# Fitting a helical minibinder to an ATP-binding cassette protein

The binder covered a mixed surface of loops, helices and strands on an ATP-binding cassette domain-containing protein from Lactobacillaceae. Aromatic and aliphatic side chains gave the site a hydrophobic stretch, accompanied by glutamines, asparagines and several charged groups. Nothing was tested at the bench: all structures and effects on binding were computed.

Target sequence: MLEIEHLTKKFKEKTIFTDLTYHLETGKSYAIVGKSGAGKTTFLNVLSGLEASTTGKVNFNGLTVNSKNQRKLYREDFGFIFQNFALIDMQTVKQNLLLGLANQKLAKTEIDTKMRQALEQVGLDKLPLKQKVYTLSGGEQQRVALARIILKEPQVIFADEPTGSLDSENSQIVLKTLLTGFDPKTTIMIATHDPKVWRQCDYVIKLSNKNITLTPN

Starting binder, 89 residues: NNKIQFLYILILIVLTVKAVKRGGKEDEEEAKELFKIFLVYLWTYDLDKMSPEEKKILKEFLKYVEEVKKDDEVIKSLAKDIKRFLSEN

Computed backbone of the complex, before any changes:
């Protein structure tokens, strides 16, 4: 489980957060909210190890989130959803989905079955695996990116504004899949400004200029 | 699998370098985002199958980023982590 121990992050003259100690429950969804520039992305990045803390540490299941352990964590435990869809637009849907299976030993027959199942979970059950990503709408591209994470089967998902570039219909599909489409033990961290998103999470982590609060929804 | 993984890494390198060279404030934030994506997929890549040419490309990219963004604490920390990893493998 994610454990935050005396975590402090400062940039030059600005304190983003100071001396945070929290235990984040396994299998819960957490919305990280706050005004633009309040440090939502920074907090998410420190929790996942993409940015170093100033002091303190983050542990996942007794393993410190640091540069020594990043390969193990990123290969096996952590999934990432970026504001950029992070797809190879000149490659096929299948080729992009293979990135989610990179470290799994699967029979070739299992690969296609798992890909079709993941696409079905994101409402793309008819999408051909050979279709090039650049032919997809932004909403379809984000759902392909989500299917790639489903295939990875991470224990923790870090999502930065996962619906920020989507219309309301596509946003609802992506959010429903993110909150209900993974193993019940999967922990989900979502940075968002959208009340329609954070009202559906189990907990809200509210960032302000000087304070962080963690509250149940 | 190795070909698509390194193709993705190479595309992220190219996009990051282009964003850095544009030099605007929004381009700087884009470059940071692309570098973070690069880091995640580099750590996911099966590095024991990386060719000497691929390692050389990664080392050169990291040197470039460190030189251009030497005052950026996030970039500096991430580049150091990857360089340590590459020197160990």
């Amino acid at each position: 489980m994610l454990e935050i121990e005396h975590l402090t992050k400062k940039f030059k003259e600005k304190t983003i957060f100071t001396d945070l100690t929290y235990h984040l429950e396994t299998g819960k969804s957490y919305a990280i909210v706050g005004k633009s520039g309040a440090g939502k992305t920074t907090f998410l990045n420190v929790l996942s190890g993409l940015e170093a803390s100033t002091t303190g540490k983050v542990n996942f299941n007794g393993l410190t989130v640091n540069s020594k352990n990043q390969r193990k964590l990123y290969r096996e435990d952590f999934g990432f959803i970026f504001q950029n869809f992070a797809l190879i637009d000149m490659q096929t849907v299948k080729q992009n989905l293979l990135l989610g299976l990179a470290n799994q030993k699967l029979a070739k027959t299992e690969i296609d079955t798992k890909m079709r199942q993941a696409l079905e979970q994101v409402g793309l059950d008819k999408l051909p695996l050979k279709q090039k990503v650049y032919t997809l709408s932004g909403g379809e591209q984000q759902r392909v990116a989500l299917a790639r994470i489903i295939l990875k089967e991470p224990q923790v998902i870090f999502a930065d504004e996962p619906t920020g570039s989507l219309d309301s219909e596509n946003s609802q599909i992506v959010l429903k899949t993110l909150l209900t489409g993974f193993d019940p033990k999967t922990t989900i961290m979502i940075a968002t400004h959208d009340p329609k998103v954070w009202r559906q999470c189990d907990y809200v982590i509210k960032l302000s200029n000087k304070n962080i609060t963690l509250t149940p929804n | 699998n190795n070909k698509i993984q390194f193709l993705y890494i190479l595309i992220l390198i190219v996009l990051t370098v282009k964003a850095v060279k544009r030099g605007g404030k929004e381009d700087e934030e884009e470059a940071k985002e692309l570098f973070k994506i690069f880091l995640v997929y580099l750590w996911t890549y099966d590095l024991d199958k990386m060719s000497p040419e691929e390692k050389k490309i990664l080392k050169e990219f990291l040197k470039y980023v460190e030189e251009v963004k030497k005052d950026d604490e996030v970039i500096k920390s991430l580049a150091k982590d990857i360089k340590r990893f590459l020197s160990e493998n």

Helix 1 of the binder laid I4, L7, Y8 and I11 over a patch formed by the target's A86, I88, Q91 and L99. Helix 2 placed I37, L39, V40 and W43 along the target's L50, Y74, F80 and F82, while helix 4 reached the target's F11, E51, S67 and R71. Each step was built on and compared with the best design so far, called the reference.

## Step 1: T44S and D46T

With T44S at the end of helix 2 and D46T in the following loop, the binder was predicted to bind worse. The backbone of T44 had hydrogen-bonded to the target's N103, whereas serine bonded to the target's K152 and Y74 backbone. Position 46 went from grazing the target's R75 to forming a backbone hydrogen bond with it. Farther away, binder Y8 lost its hold on target A86. The new polar contacts apparently did not make up for those lost, and neither edit was kept.

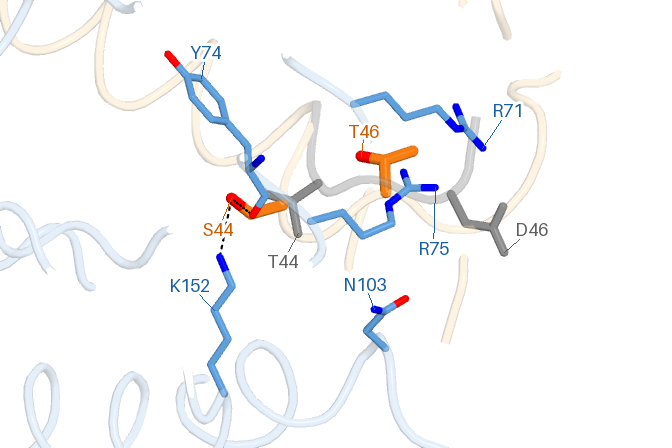
T44S and D46T, with old side chains in gray, new ones in orange, and the target's Y74, R75, N103 and K152 in blue. Each close-up shows one of several predicted models, with close polar atoms joined by dashes; a bond that most other predictions lack is treated as absent in the text.

## Step 2: D81N

D81N, in helix 4, gave a design that was predicted to bind better. Aspartate had rested against the target's S67, and asparagine only brushed the target's Q70, so the local contacts offered little explanation. Elsewhere, binder E33 and I37 gained packing against target F82 and N84, respectively. Because the edit preserved size while removing a charge, a lower cost of shedding water was a plausible cause. This design became the reference.

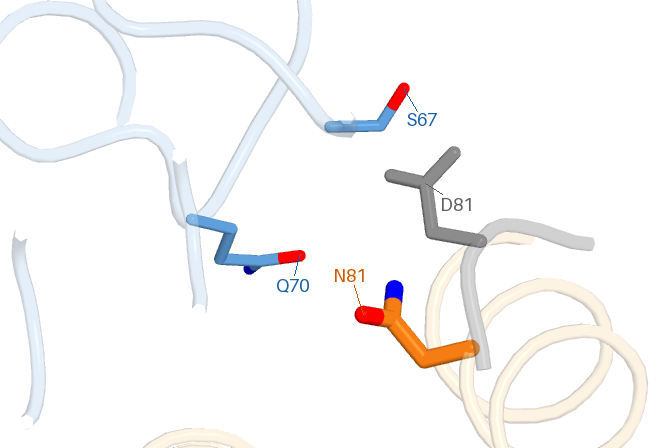
D81N with the target's S67 and Q70.

## Step 3: I4L and L78Y

Predicted binding improved when I4L in helix 1 was combined with L78Y in helix 4. Leucine at position 4 retained the contacts with the target's Q91 and L99 and also reached its Q95. L78 had no lasting partner in the reference, but the longer tyrosine lay against the target's E51 and hydrogen-bonded to its N45, as suits a ring with a polar tip. Either edit could have supplied the gain, and both were carried forward.

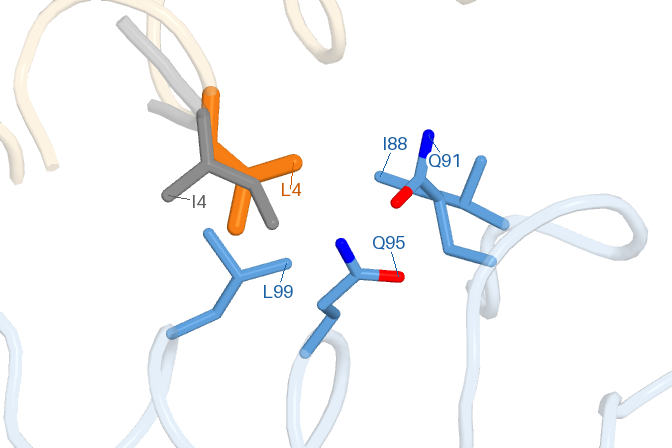
I4L with the target's I88, Q91, Q95 and L99.

## Step 4: D46E

The loop variant D46E was predicted to bind worse. In the current reference, D46 formed salt bridges with the target's R71 and R75. Glutamate still touched R75 but paired with neither arginine. Since the charge was unchanged, the extra methylene probably carried the carboxylate out of position. Aspartate was retained.

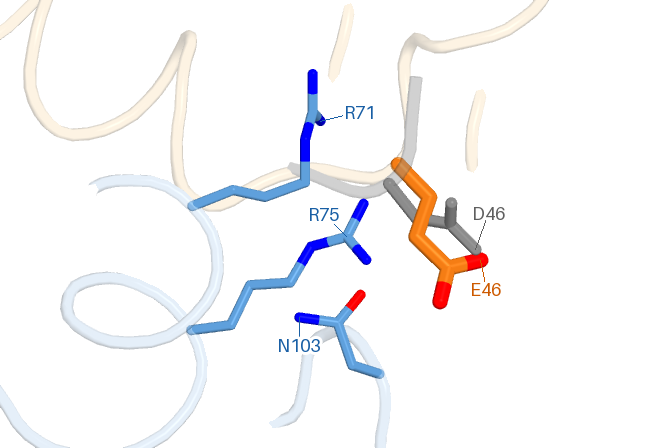
D46E beside the target's R71, R75 and N103.

## Step 5: Y8F

Y8F, in helix 1, left predicted binding about the same. Removing the hydroxyl cost a hydrogen bond to the backbone of the target's A86, but the ring stayed against target A86, I88 and L99. This suggested that packing mattered more here than the bond, which may only have repaid the cost of taking the hydroxyl out of water. The reference kept tyrosine.

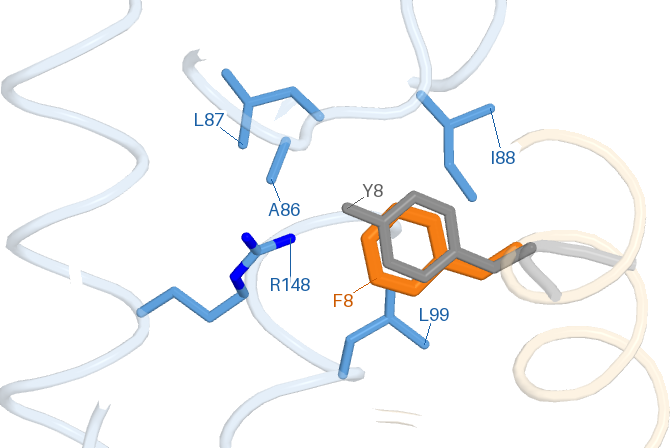
Y8F with the target's A86, I88 and L99.

## Step 6: E73D and S77D

A design carrying E73D and S77D in helix 4 was predicted to bind about as well as the reference. Shortening residue 73 preserved its contact with the target's F11 but broke its salt bridge to target K12. At position 77, aspartate replaced a hydrogen bond to the target's E51 with a salt bridge to its K9, while sitting close to the like charge of E51. These gains and losses may have cancelled, and the edits were set aside.

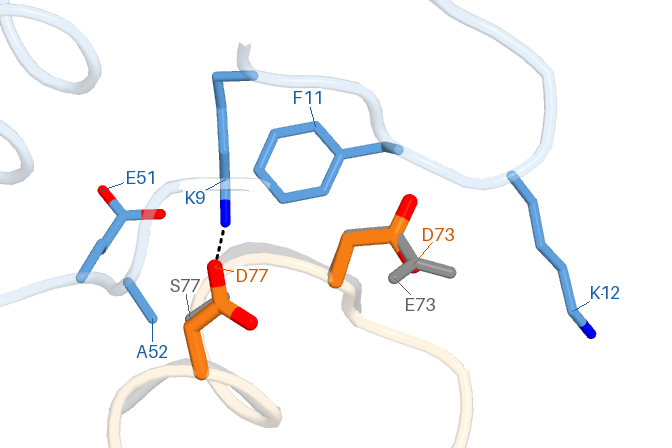
S77D and E73D with the target's K9, F11, K12 and E51.

## Step 7: L4A, I11L, I37V and Y78F

Together, L4A and I11L in helix 1, I37V in helix 2 and Y78F in helix 4 made predicted binding worse. Alanine no longer reached the target's Q95 or L99, and valine lost the target's N84. Phenylalanine could not hydrogen-bond to target N45 and found no stable contact. Neither did L11, although I11 had only skimmed target I88. Thinner contact across the interface was the likely cause, with no single edit identifiable as responsible. All were discarded.

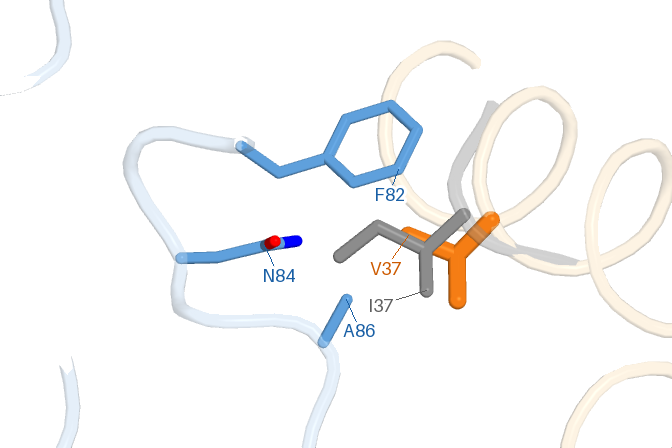
I37V with the target's F82, N84 and A86.

## Step 8: D46K

After the charge reversal D46K, the binder was predicted to bind worse. The loop's salt bridges to the target's R71 and R75 disappeared, leaving lysine in marginal contact with R75. A positive side chain is a poor partner for arginines, and taken with D46E, the result implied that both charge and length mattered. D46 stayed.

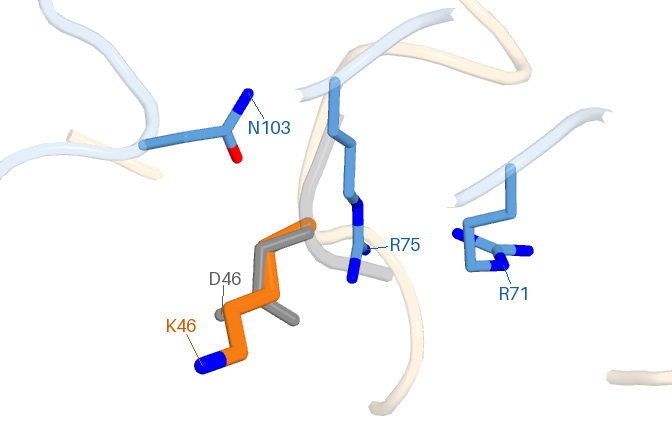
D46K beside the target's R71, R75 and N103.

## Step 9: Y41E

Y41E, in helix 2, made little difference to predicted binding. Tyrosine had hydrogen-bonded to the target's R148, and glutamate, despite its complementary charge, settled on no target residue. Helix 1 meanwhile gained packing against the target's Q91, L98 and A102. Either the hydrogen bond contributed little or this packing offset its loss. The reference was unchanged.

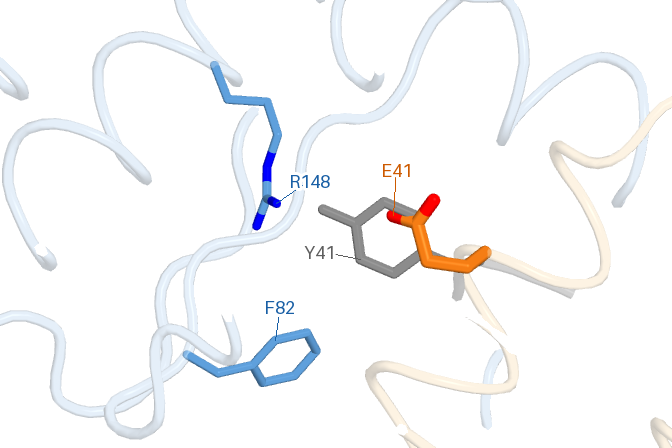
Y41E with the target's F82 and R148.

## Step 10: N81D

The reversion N81D was predicted to bind far worse. In this reference, N81 hydrogen-bonded to the backbone of the target's G49 and L50, whereas aspartate merely grazed target S67. Binder E33 also lost its bonds to the backbone of target Q83 and N84. An amide can donate hydrogen bonds and a carboxylate cannot, which, along with the cost of dehydrating a charge, might explain the difference. The result agreed with step 2, and asparagine was kept.

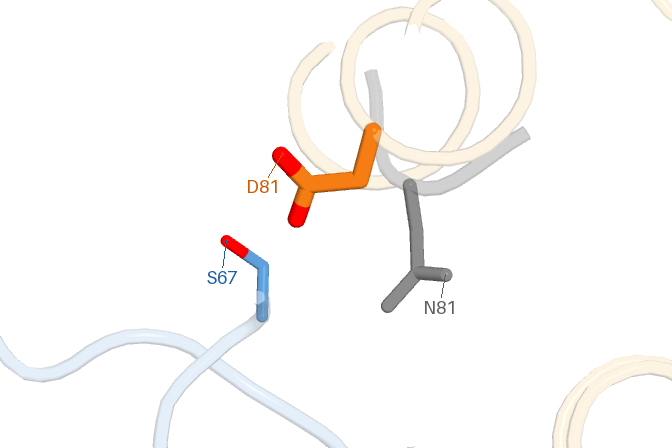
N81D near the target's S67, with the old binder superimposed on the new pose.

## Step 11: L34M, K36E, Y41K and R84F

Predicted binding was far worse with L34M, K36E and Y41K in helix 2 and R84F in helix 4. K36 had formed a salt bridge with the target's D160. Glutamate bonded to target N45 instead, but lay near the negative charge of target E51. Lysine at 41 likewise faced the target's positive R148. M34 gained firmer contact with target N84, and F84 rested on target S67 as arginine had. The whole binder shifted, perhaps through repulsion between like charges, although the edits were not separated. None was adopted.

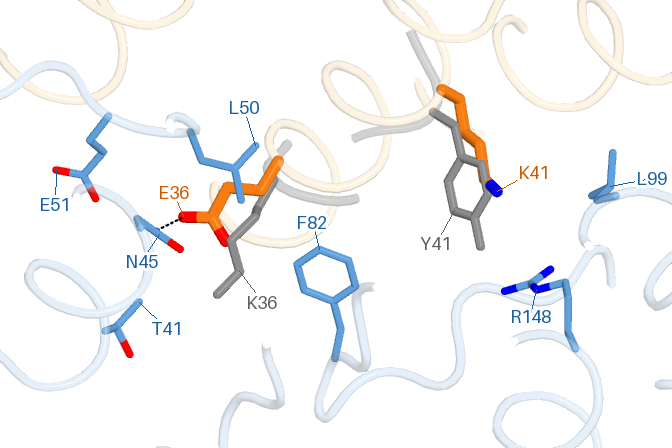
K36E and Y41K with the target's N45, L50, E51, F82 and R148.

## Step 12: Y8Q and Y45W

The pairing of Y8Q in helix 1 with Y45W in the loop was predicted to bind worse. Glutamine stayed against the target's I88 and L99 and bonded to its Q91, but gave up target A86. Tryptophan kept contact with target L99 while losing target A102 and a backbone hydrogen bond to target R71. Binder L4 also lost some packing. Since phenylalanine had been tolerated at position 8, the missing ring was a plausible cause, though Y45W could also have been responsible. Both edits were dropped.

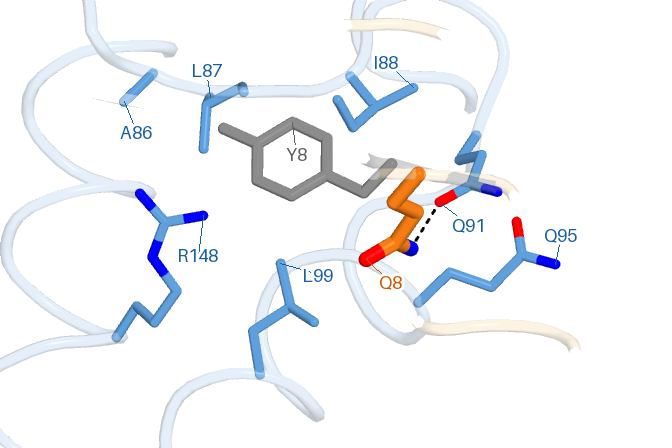
Y8Q with the target's A86, I88, Q91 and L99.

## Step 13: V40I and N81F

V40I in helix 2 and N81F in helix 4 yielded a binder predicted to bind worse. Isoleucine added the target's Y74 to valine's contacts with target L50, F80 and F82, but neighboring binder residues I37 and L39 lost contacts. Phenylalanine leaned on the target's L50 and Q70, without the bonds asparagine had made to the target backbone. The added hydrophobic bulk seemingly did not repay these losses, and the reference stood.

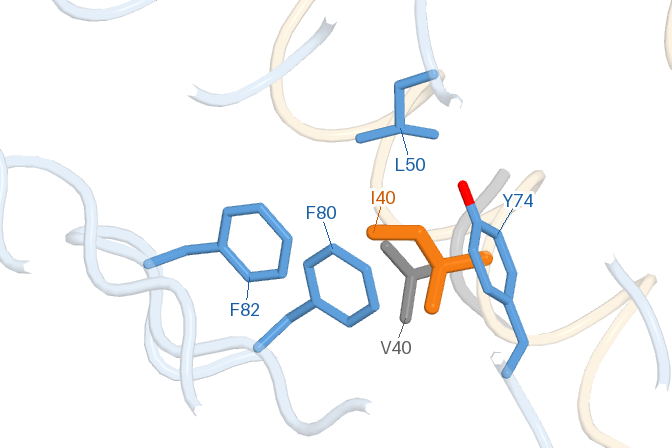
V40I among the target's L50, Y74, F80 and F82.

## Step 14: Y8F, K36R, W43H and V74T

With Y8F in helix 1, K36R and W43H in helix 2 and V74T in helix 4, the design was predicted to bind better. F8 again preserved the ring's packing. Histidine matched tryptophan's contacts with the target's Q70, R71 and Y74 and added a hydrogen bond to Q70, so a smaller, more polar ring may have suited this partly polar spot. Arginine retained target L50 but lost target F82 and the salt bridge to D160, and threonine touched target F11 more lightly than valine had.

The contacts did not fully account for the gain. Y8F alone had been neutral, which pointed to the other edits or to their combination. All were carried into the new reference.

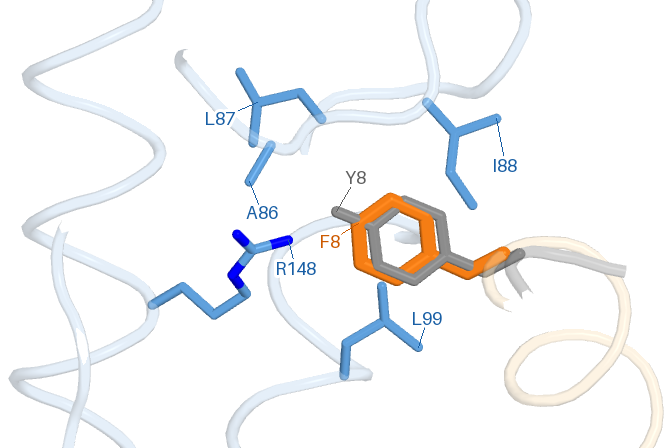
Y8F with the target's A86, L87, I88, L99 and R148.

## Step 15: T44V and S77N

The binder bearing T44V in helix 2 and S77N in helix 4 was predicted to bind worse. T44 had lain against the target's Y74 and R75. Valine kept the Y74 packing, and its backbone bonded to target R75 and N103. Residue 77 made only glancing contacts before and after. Binder E33, Y41 and L47 each lost an interaction, but the contacts gave no clear cause. The edits were not kept.

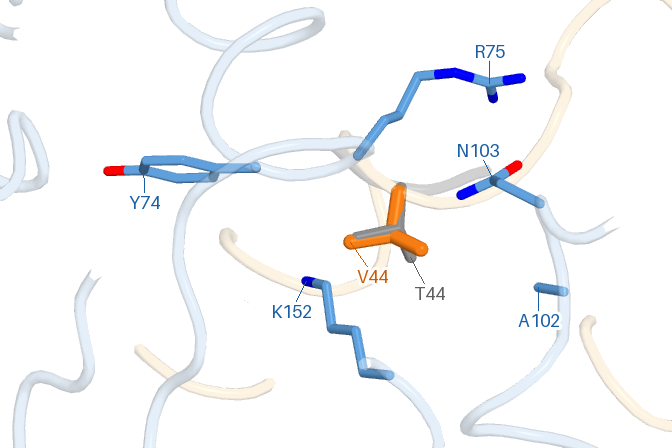
T44V with the target's Y74, R75 and N103.

## The resulting design

The best design came from step 14 and was predicted to bind far better than the start, with a confidently modelled interface. It carried I4L, Y8F, K36R, W43H, V74T, L78Y and D81N.

Final sequence: NNKLQFLFILILIVLTVKAVKRGGKEDEEEAKELFRIFLVYLHTYDLDKMSPEEKKILKEFLKYVEEVKKDDETIKSYAKNIKRFLSEN

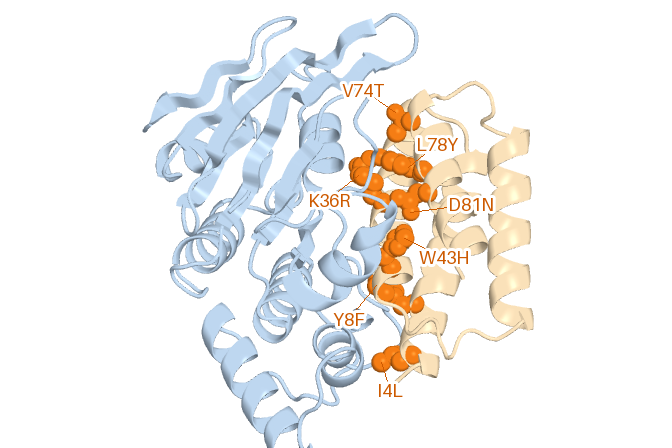
The final complex, with the target in pale blue, the binder in pale orange, and side chains that differ from the start as orange spheres.

## What the predictions favored

The predictions favored a hydrophobic center, with binder I37, L39 and V40 covering the target's L50, Y74, F80, F82 and A86. Beside it, leucine at binder position 4 and an aromatic ring at 8, with or without a hydroxyl, covered the patch around the target's I88 and L99. Designs that trimmed these contacts fared worse, though always with several edits at once.

Around that center, neutral hydrogen-bonding side chains did well. The clearest case was asparagine at binder position 81, preferred to aspartate in both directions of exchange. Tyrosine at 78, facing target N45, and histidine at 43, facing target Q70, had support only from combined edits, as did keeping threonine at 44. Aspartate at 46 outperformed glutamate and lysine, although its salt bridges were not among the final design's contacts.

The predictions argued against a carboxylate at binder position 81 and, less directly, against an acid at 36 near the target's E51 together with a base at 41 near its R148. They also gave no reward for hydrophobic bulk at 40 and 81 that came at the expense of hydrogen bonds.